# Interface mutations in a minibinder against a DUF1905 protein

The target is a DUF1905 domain-containing protein from Micrococcales, or possibly one domain of it.

Target sequence: MRYRFESELRRWEARVHDDWYFVELPPEASAEIHEWADALPRAGFGAVKVVARVGGTRWSTSIFPSGAGTYSLVVGARVRRAEGLEPGALVPAEIELVG

Starting minibinder, 94 residues: SRLAEIDRQLERLGEIIRRLMRRHPERGRIYRILAAQRRLLVERRRFFNGEQLRELQRFVEELEIAEEQEMDSAQAIFFAIELQKLLKAVEANQ

The site combines strand residues of the target, including W20, S62, F64 and V74, with two loop segments, one spanning W12 to D18 and the other R42 to A47. Binder helix 2 faces the first segment and helix 3 the second, while helix 4 lies across the target's aromatic side chains W12, W20, F45 and F64. Below, residues belong to the binder unless identified as the target's.

All structures and outcomes here are computed predictions, and none is an experimental measurement.

## Polar contacts around the site

Round 1. Carrying D72I, the binder is predicted to bind worse than the starting design, which remains the running best. D72, in the loop before helix 4, hydrogen-bonds to target S62. An isoleucine side chain cannot form that bond and finds no stable partner. New contacts with target G44 and F45 apparently fail to compensate.

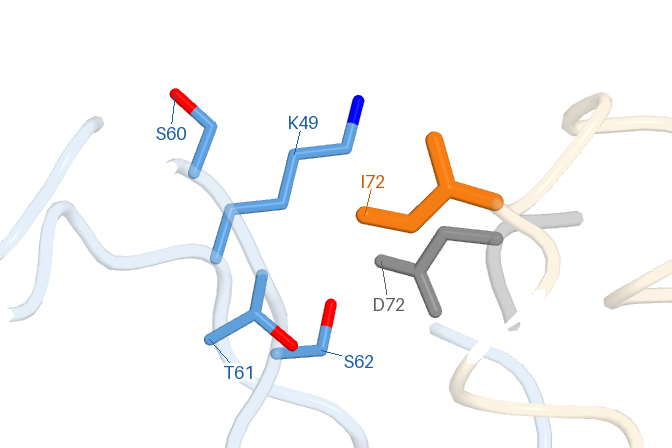
D72I near target K49, S60, T61 and S62, with the old side chain in gray, the new one in orange and target residues in blue. Throughout, dashed lines are the polar contacts of just the one model drawn; the text follows the consensus of the predictions, so the two can differ.

Round 2. For E91D, predicted binding is about unchanged, and the mutation is not retained. E91 on helix 4 forms a salt bridge with target R15 that the shorter aspartate does not maintain. Q84 also loses touch with that arginine, while an unfavorable approach to it by R44 disappears. The bridge may contribute little, or these changes may offset each other.

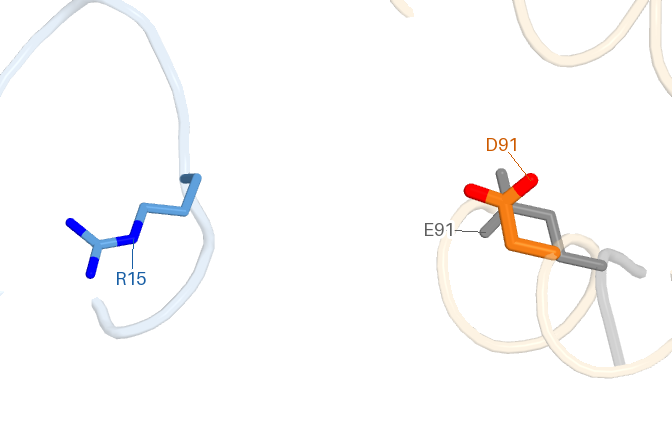
E91D beside target R15.

Round 3. Predicted affinity for the Q75K variant goes down, and it is set aside. Q75 on helix 4 rests against target A47 and F64, whereas lysine keeps only the phenylalanine contact. Elsewhere I30 leaves target W20, and I65 and Q69 meet target A43. A long, charged side chain probably suits this largely nonpolar spot poorly.

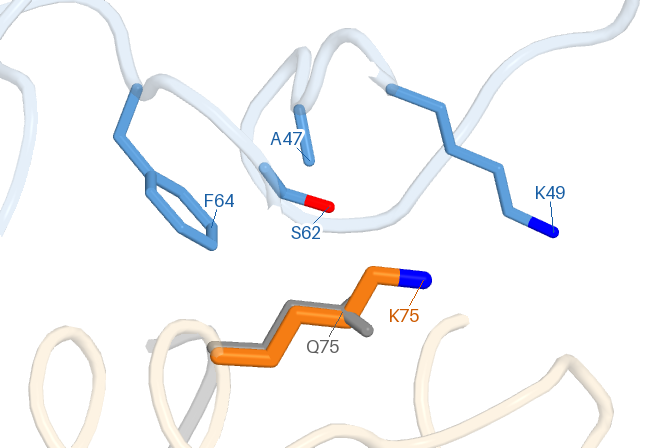
Q75K among target A47, K49, S62 and F64.

Round 4. The R29N change seems to do little to predicted binding, so arginine stays. R29 on helix 2 lies against target D18 and forms a salt bridge with it, while the short, neutral asparagine makes no lasting contact. The bridge appears dispensable, as ion pairs exposed to water often are.

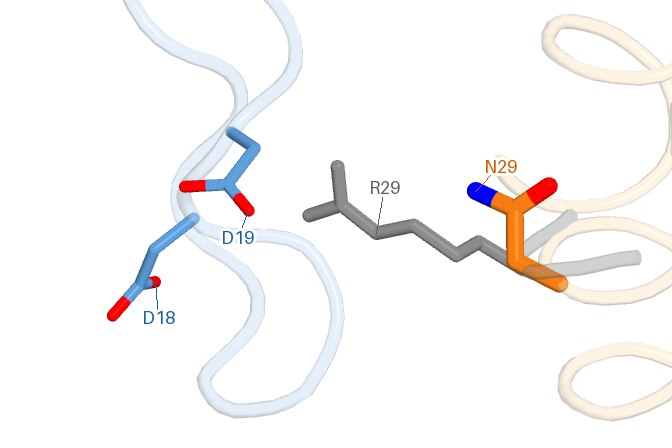
R29N near target D18 and D19.

## The target's F45 loop and the aromatic surface

Round 5. The F59Y variant is predicted to be beneficial and becomes the running best. Both rings, old and new, sit against target F45 from helix 3, and the added hydroxyl has no identified hydrogen-bond partner on the target. I65 gains target A43, Q84 gains target V16, and R44 no longer approaches the like charge of target R15, although I30 and E82 lose contacts. The benefit may come from this resettling, since the local contact does not explain it.

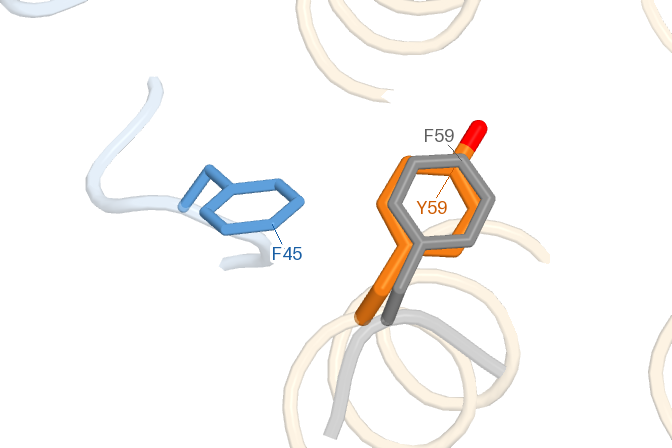
F59Y beside target F45.

Round 6. It would seem that R29M/E62K leaves predicted affinity far lower, and the pair is dropped. The variant cannot be placed reliably on the target, so its contacts are unknown. Beforehand, R29 pairs with target D18, while E62 on helix 3 pairs with target R42 and both touches target F45 and hydrogen-bonds to its backbone. Because round 4 tolerates losing R29, the charge reversal next to target R42 is the likelier cause, though it is not tested alone.

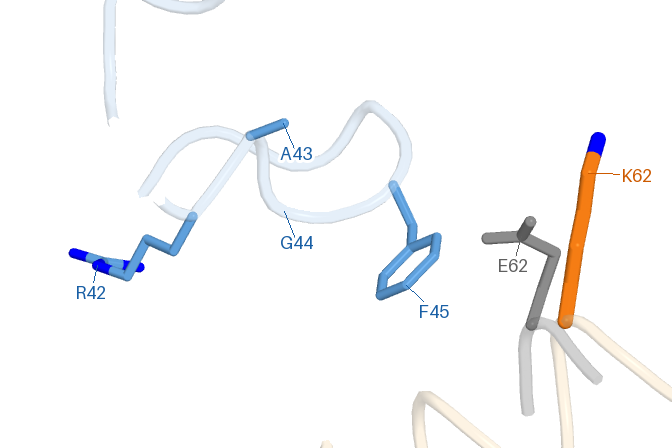
E62K by target R42, A43, G44 and F45.

Round 7. Carrying F78Y/F79M, the binder is expected to bind better than the running best, and both mutations join F59Y. On helix 4, Y78 preserves the ring contacts with target F45 and F64 and adds a hydrogen bond to the backbone of target P65. The flexible M79 stays against target F45, as phenylalanine does. L63 and A66 now also meet that ring, and Q69 bonds to the backbone of target G44. Both the hydroxyl and the closer fit of helix 3 plausibly help, but neither mutation can be credited separately.

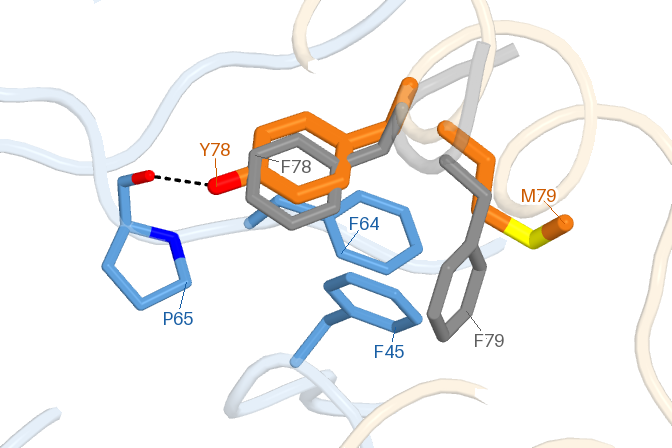
F78Y/F79M with target F45, F64 and P65.

Round 8. For E62L/I77L, predicted binding is greatly weakened, and neither mutation is kept. L62 still touches target F45 but gives up the backbone hydrogen bond and the salt bridge to target R42. L63, I65 and Q69 also lose contacts with that loop. On helix 4, L77 keeps isoleucine's contacts with target W20 and V74 and adds target W12. Lost polar anchoring is a reasonable explanation, although leucine's shape at 77 may also matter.

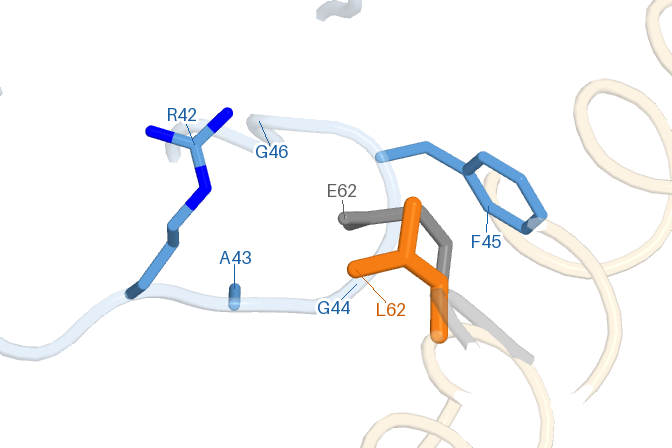
E62L along the target loop from R42 to G46.

Round 9. Predicted affinity for the A80V variant stays about the same, and alanine remains. Either residue touches target W20 from helix 4, and no other contact changes. There appears to be room for the extra methyl groups but little to gain from them.

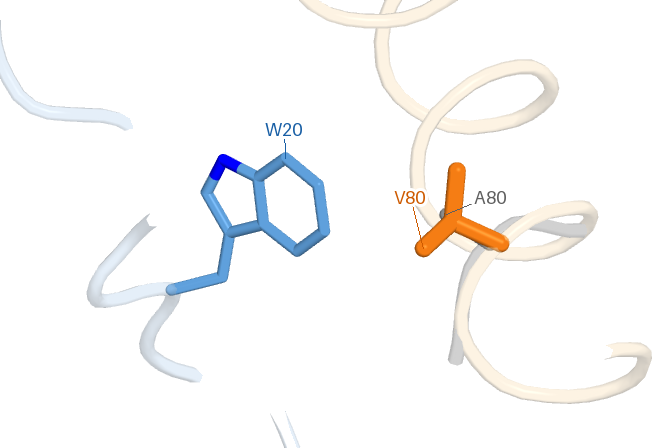
A80V beside target W20.

## The start of helix 4 and the neighboring contacts

Round 10. The Q75G change seems to help predicted binding and enters the running best. At this stage Q75 hydrogen-bonds to the backbone of target G44 and leans on target F64. Glycine only grazes that ring, but M71 in the preceding loop now settles against target G44 and F64. Removing the side chain probably makes room for methionine, whose nonpolar contact may be worth more than the lost bond.

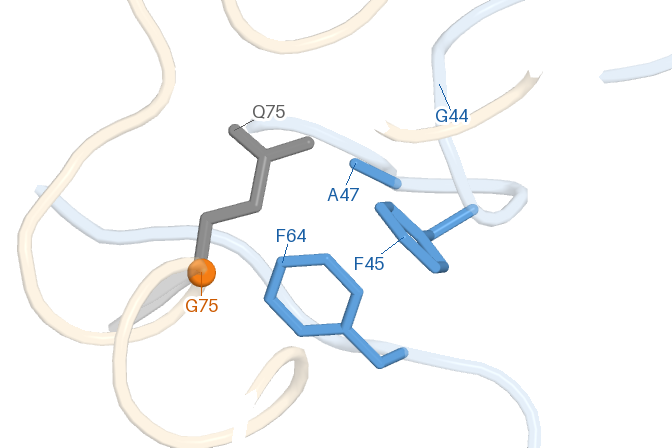
Q75G near target G44, F45, A47 and F64.

Round 11. The D72L/G75V variant is computed to be strongly detrimental and is discarded. D72 now touches target T61 and hydrogen-bonds to both the side chain and backbone of target S62, all of which leucine forfeits. V75 reaches target F45 and F64, but Y59 and A66 lose target F45, and M71 trades target G44 for target K49. Lost hydrogen bonding and crowding at 75 would each agree with earlier rounds, and their shares cannot be separated.

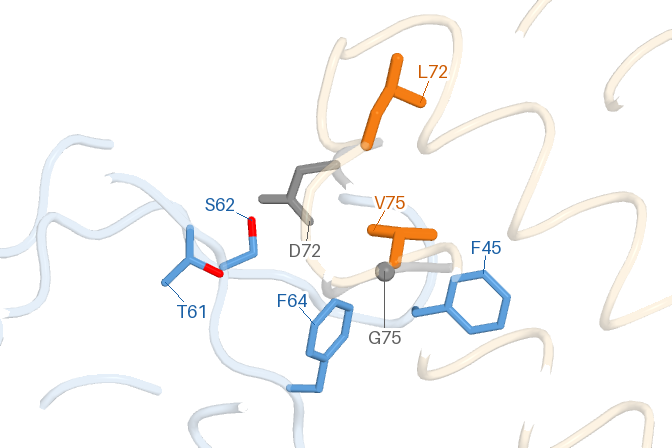
D72L/G75V with target F45, T61, S62 and F64.

Round 12. It would seem that I77V leaves predicted affinity roughly where it was, so isoleucine stays. Valine holds the contact with target W20 and adds target V74. A80 and I81 lose target W20, while A80 and Q84 gain target W12. A smaller nonpolar side chain with the same β-branching appears to serve about equally well.

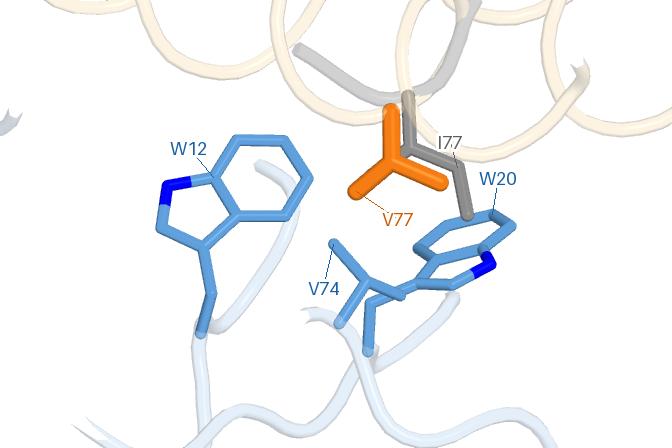
I77V among target W12, W20 and V74.

Round 13. Carrying E62Y/A66Q, the binder is predicted to bind far worse, and the running best stands. Tyrosine lies against target F45 without glutamate's backbone hydrogen bond or its salt bridge to target R42. A turn along helix 3, Q66 exchanges alanine's contact with target F45 for a bond to the backbone of target G44. Y59, L63 and I65 also lose contacts with this loop. The result again suggests a need for glutamate at 62, though added bulk at 66 could contribute.

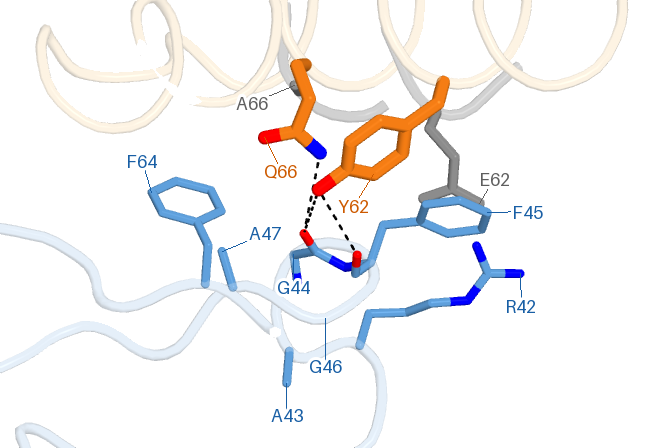
E62Y/A66Q with target residues R42 to A47 and F64.

Round 14. For L63R/I81Y, modelled binding is much weakened, and the pair is not retained. R63 on helix 3 still touches target F45 but brings a charge to a nonpolar cluster. I81 on helix 4 spans target W12 and W20, whereas tyrosine meets only the former. L87 gains target R15. Either the charge or the bulky ring could be responsible, and the modest contact changes do not account for so large a loss.

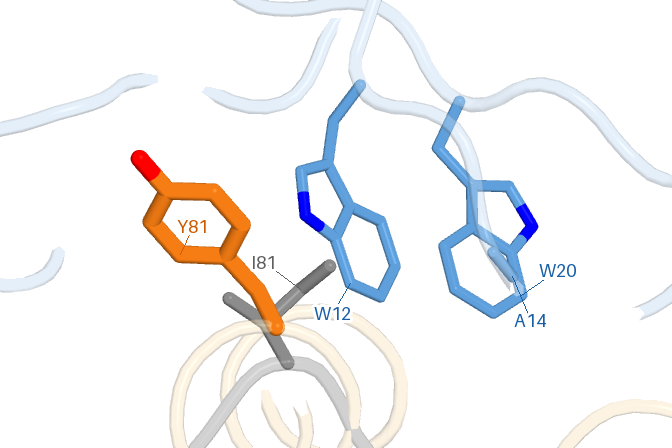
I81Y near target W12, A14 and W20.

## The target's strands and the D18 edge

Round 15. Predicted affinity for the I77H variant goes down, and isoleucine is kept. Histidine preserves the contact with target W20, adds a hydrogen bond to it and reaches target V74, while binder A74 loses its contact with that valine. Burying a polar ring on this hydrophobic patch probably costs more than the new bond returns.

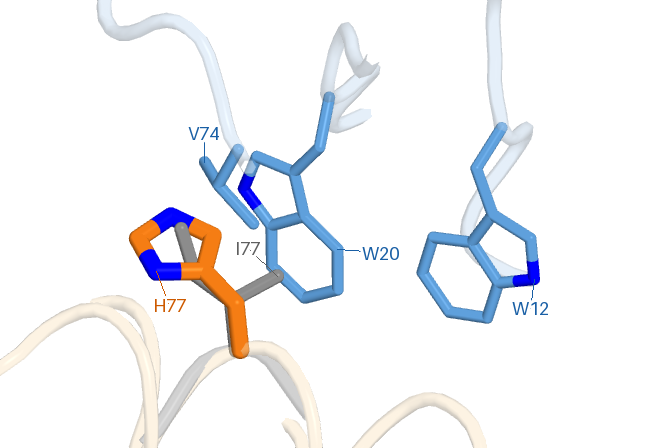
I77H among target W12, W20 and V74.

Round 16. The G75E change seems to hurt predicted binding, so glycine stays. Glutamate contacts target F64 more fully than glycine does, and both E75 and D72 form salt bridges with target K49. However, M71 comes away from target G44 and F64, reversing the gain of round 10. This supports the inference that the space is better left to M71, even when a side chain at 75 finds a complementary charge.

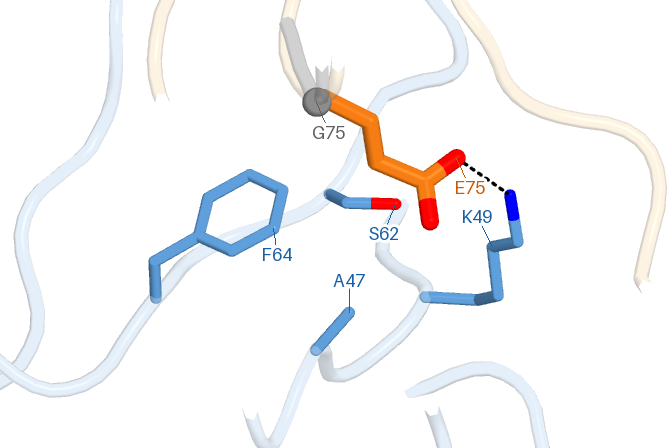
G75E among target A47, K49, S62 and F64.

Round 17. The D72E/I77L variant is predicted to be strongly detrimental and is dropped. E72 reproduces aspartate's contact with target T61 and its hydrogen bonding to target S62, and L77 keeps target W20 while adding target V74. Elsewhere, R29 no longer rests against target D18, nor A80 against target W20. These contacts do not explain the size of the decline. The longer acid may strain the binder loop, or leucine, also present in round 8, may fit poorly.

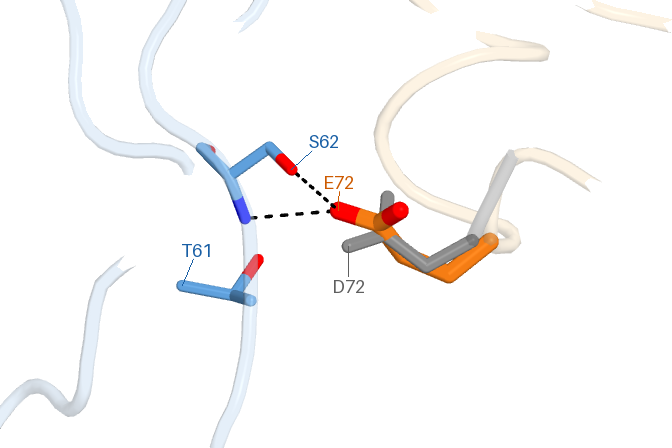
D72E beside target T61 and S62.

Round 18. It would seem that R29Y leaves predicted affinity about where it was, and the running best is unchanged. Tyrosine gives up the salt bridge with target D18 and lies against target H17 and W20 instead. Together with R29N, this suggests that the position accepts quite different chemistry.

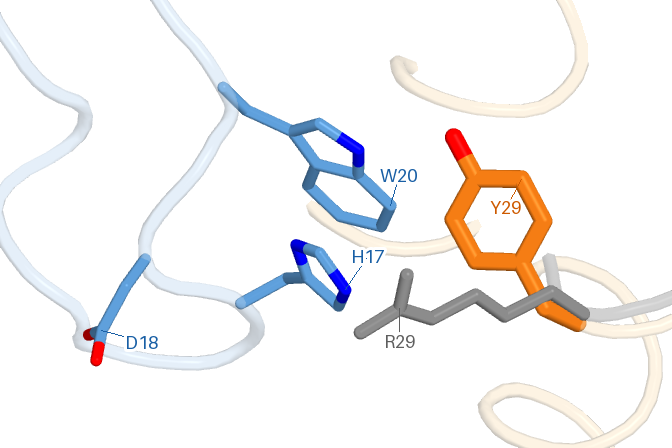
R29Y near target H17, D18 and W20.

## The overall interface

The overall best design is the running best from round 10, which carries F59Y/Q75G/F78Y/F79M. It is predicted to bind far better than the starting design, and its interface is modelled with confidence.

Final sequence: SRLAEIDRQLERLGEIIRRLMRRHPERGRIYRILAAQRRLLVERRRFFNGEQLRELQRYVEELEIAEEQEMDSAGAIYMAIELQKLLKAVEANQ

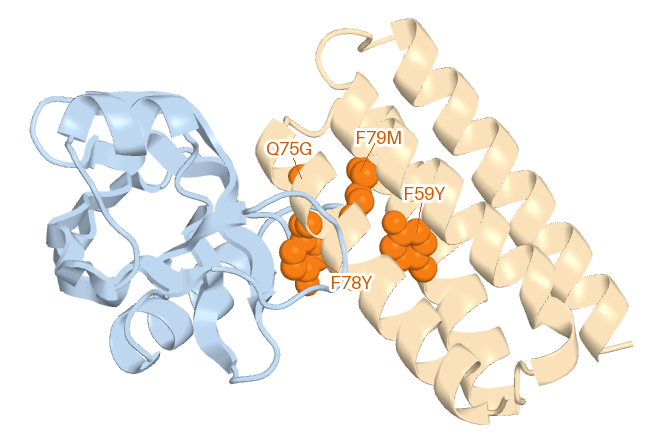
The whole final complex, with the target in pale blue, the binder in pale orange and the side chains that differ from the start as orange spheres.

The predictions favor a binder that surrounds target F45 with aromatic and nonpolar side chains, here Y59, L63, A66, Y78 and M79. Tyrosine at 59 helps on its own, while Y78 and M79 are supported as a pair, with Y78 also bonding to the backbone of target P65. Glycine is the preferred residue among those tried at 75, probably because it lets M71 reach target G44 and F64. Over target W12 and W20, the favored surface is aliphatic, with isoleucine or valine at 77, alanine or valine at 80 and, less certainly, isoleucine at 81.

The predictions also favor keeping the acidic anchors, D72 against target S62 and E62 against target R42 and the backbone of target F45. Every variant that replaces either one fares worse, although only D72I is tested alone. By comparison, the salt bridges from R29 and E91 can each be lost with little predicted effect.

The changes to avoid are isoleucine at 72, long charged side chains at 75 and histidine at 77. Replacements of E62, along with L63R, A66Q, D72L, D72E, G75V, I77L and I81Y, are suspect on the evidence of paired mutations only. On this target, an added hydrogen bond or salt bridge does not ensure better predicted binding when it disturbs the nonpolar fit.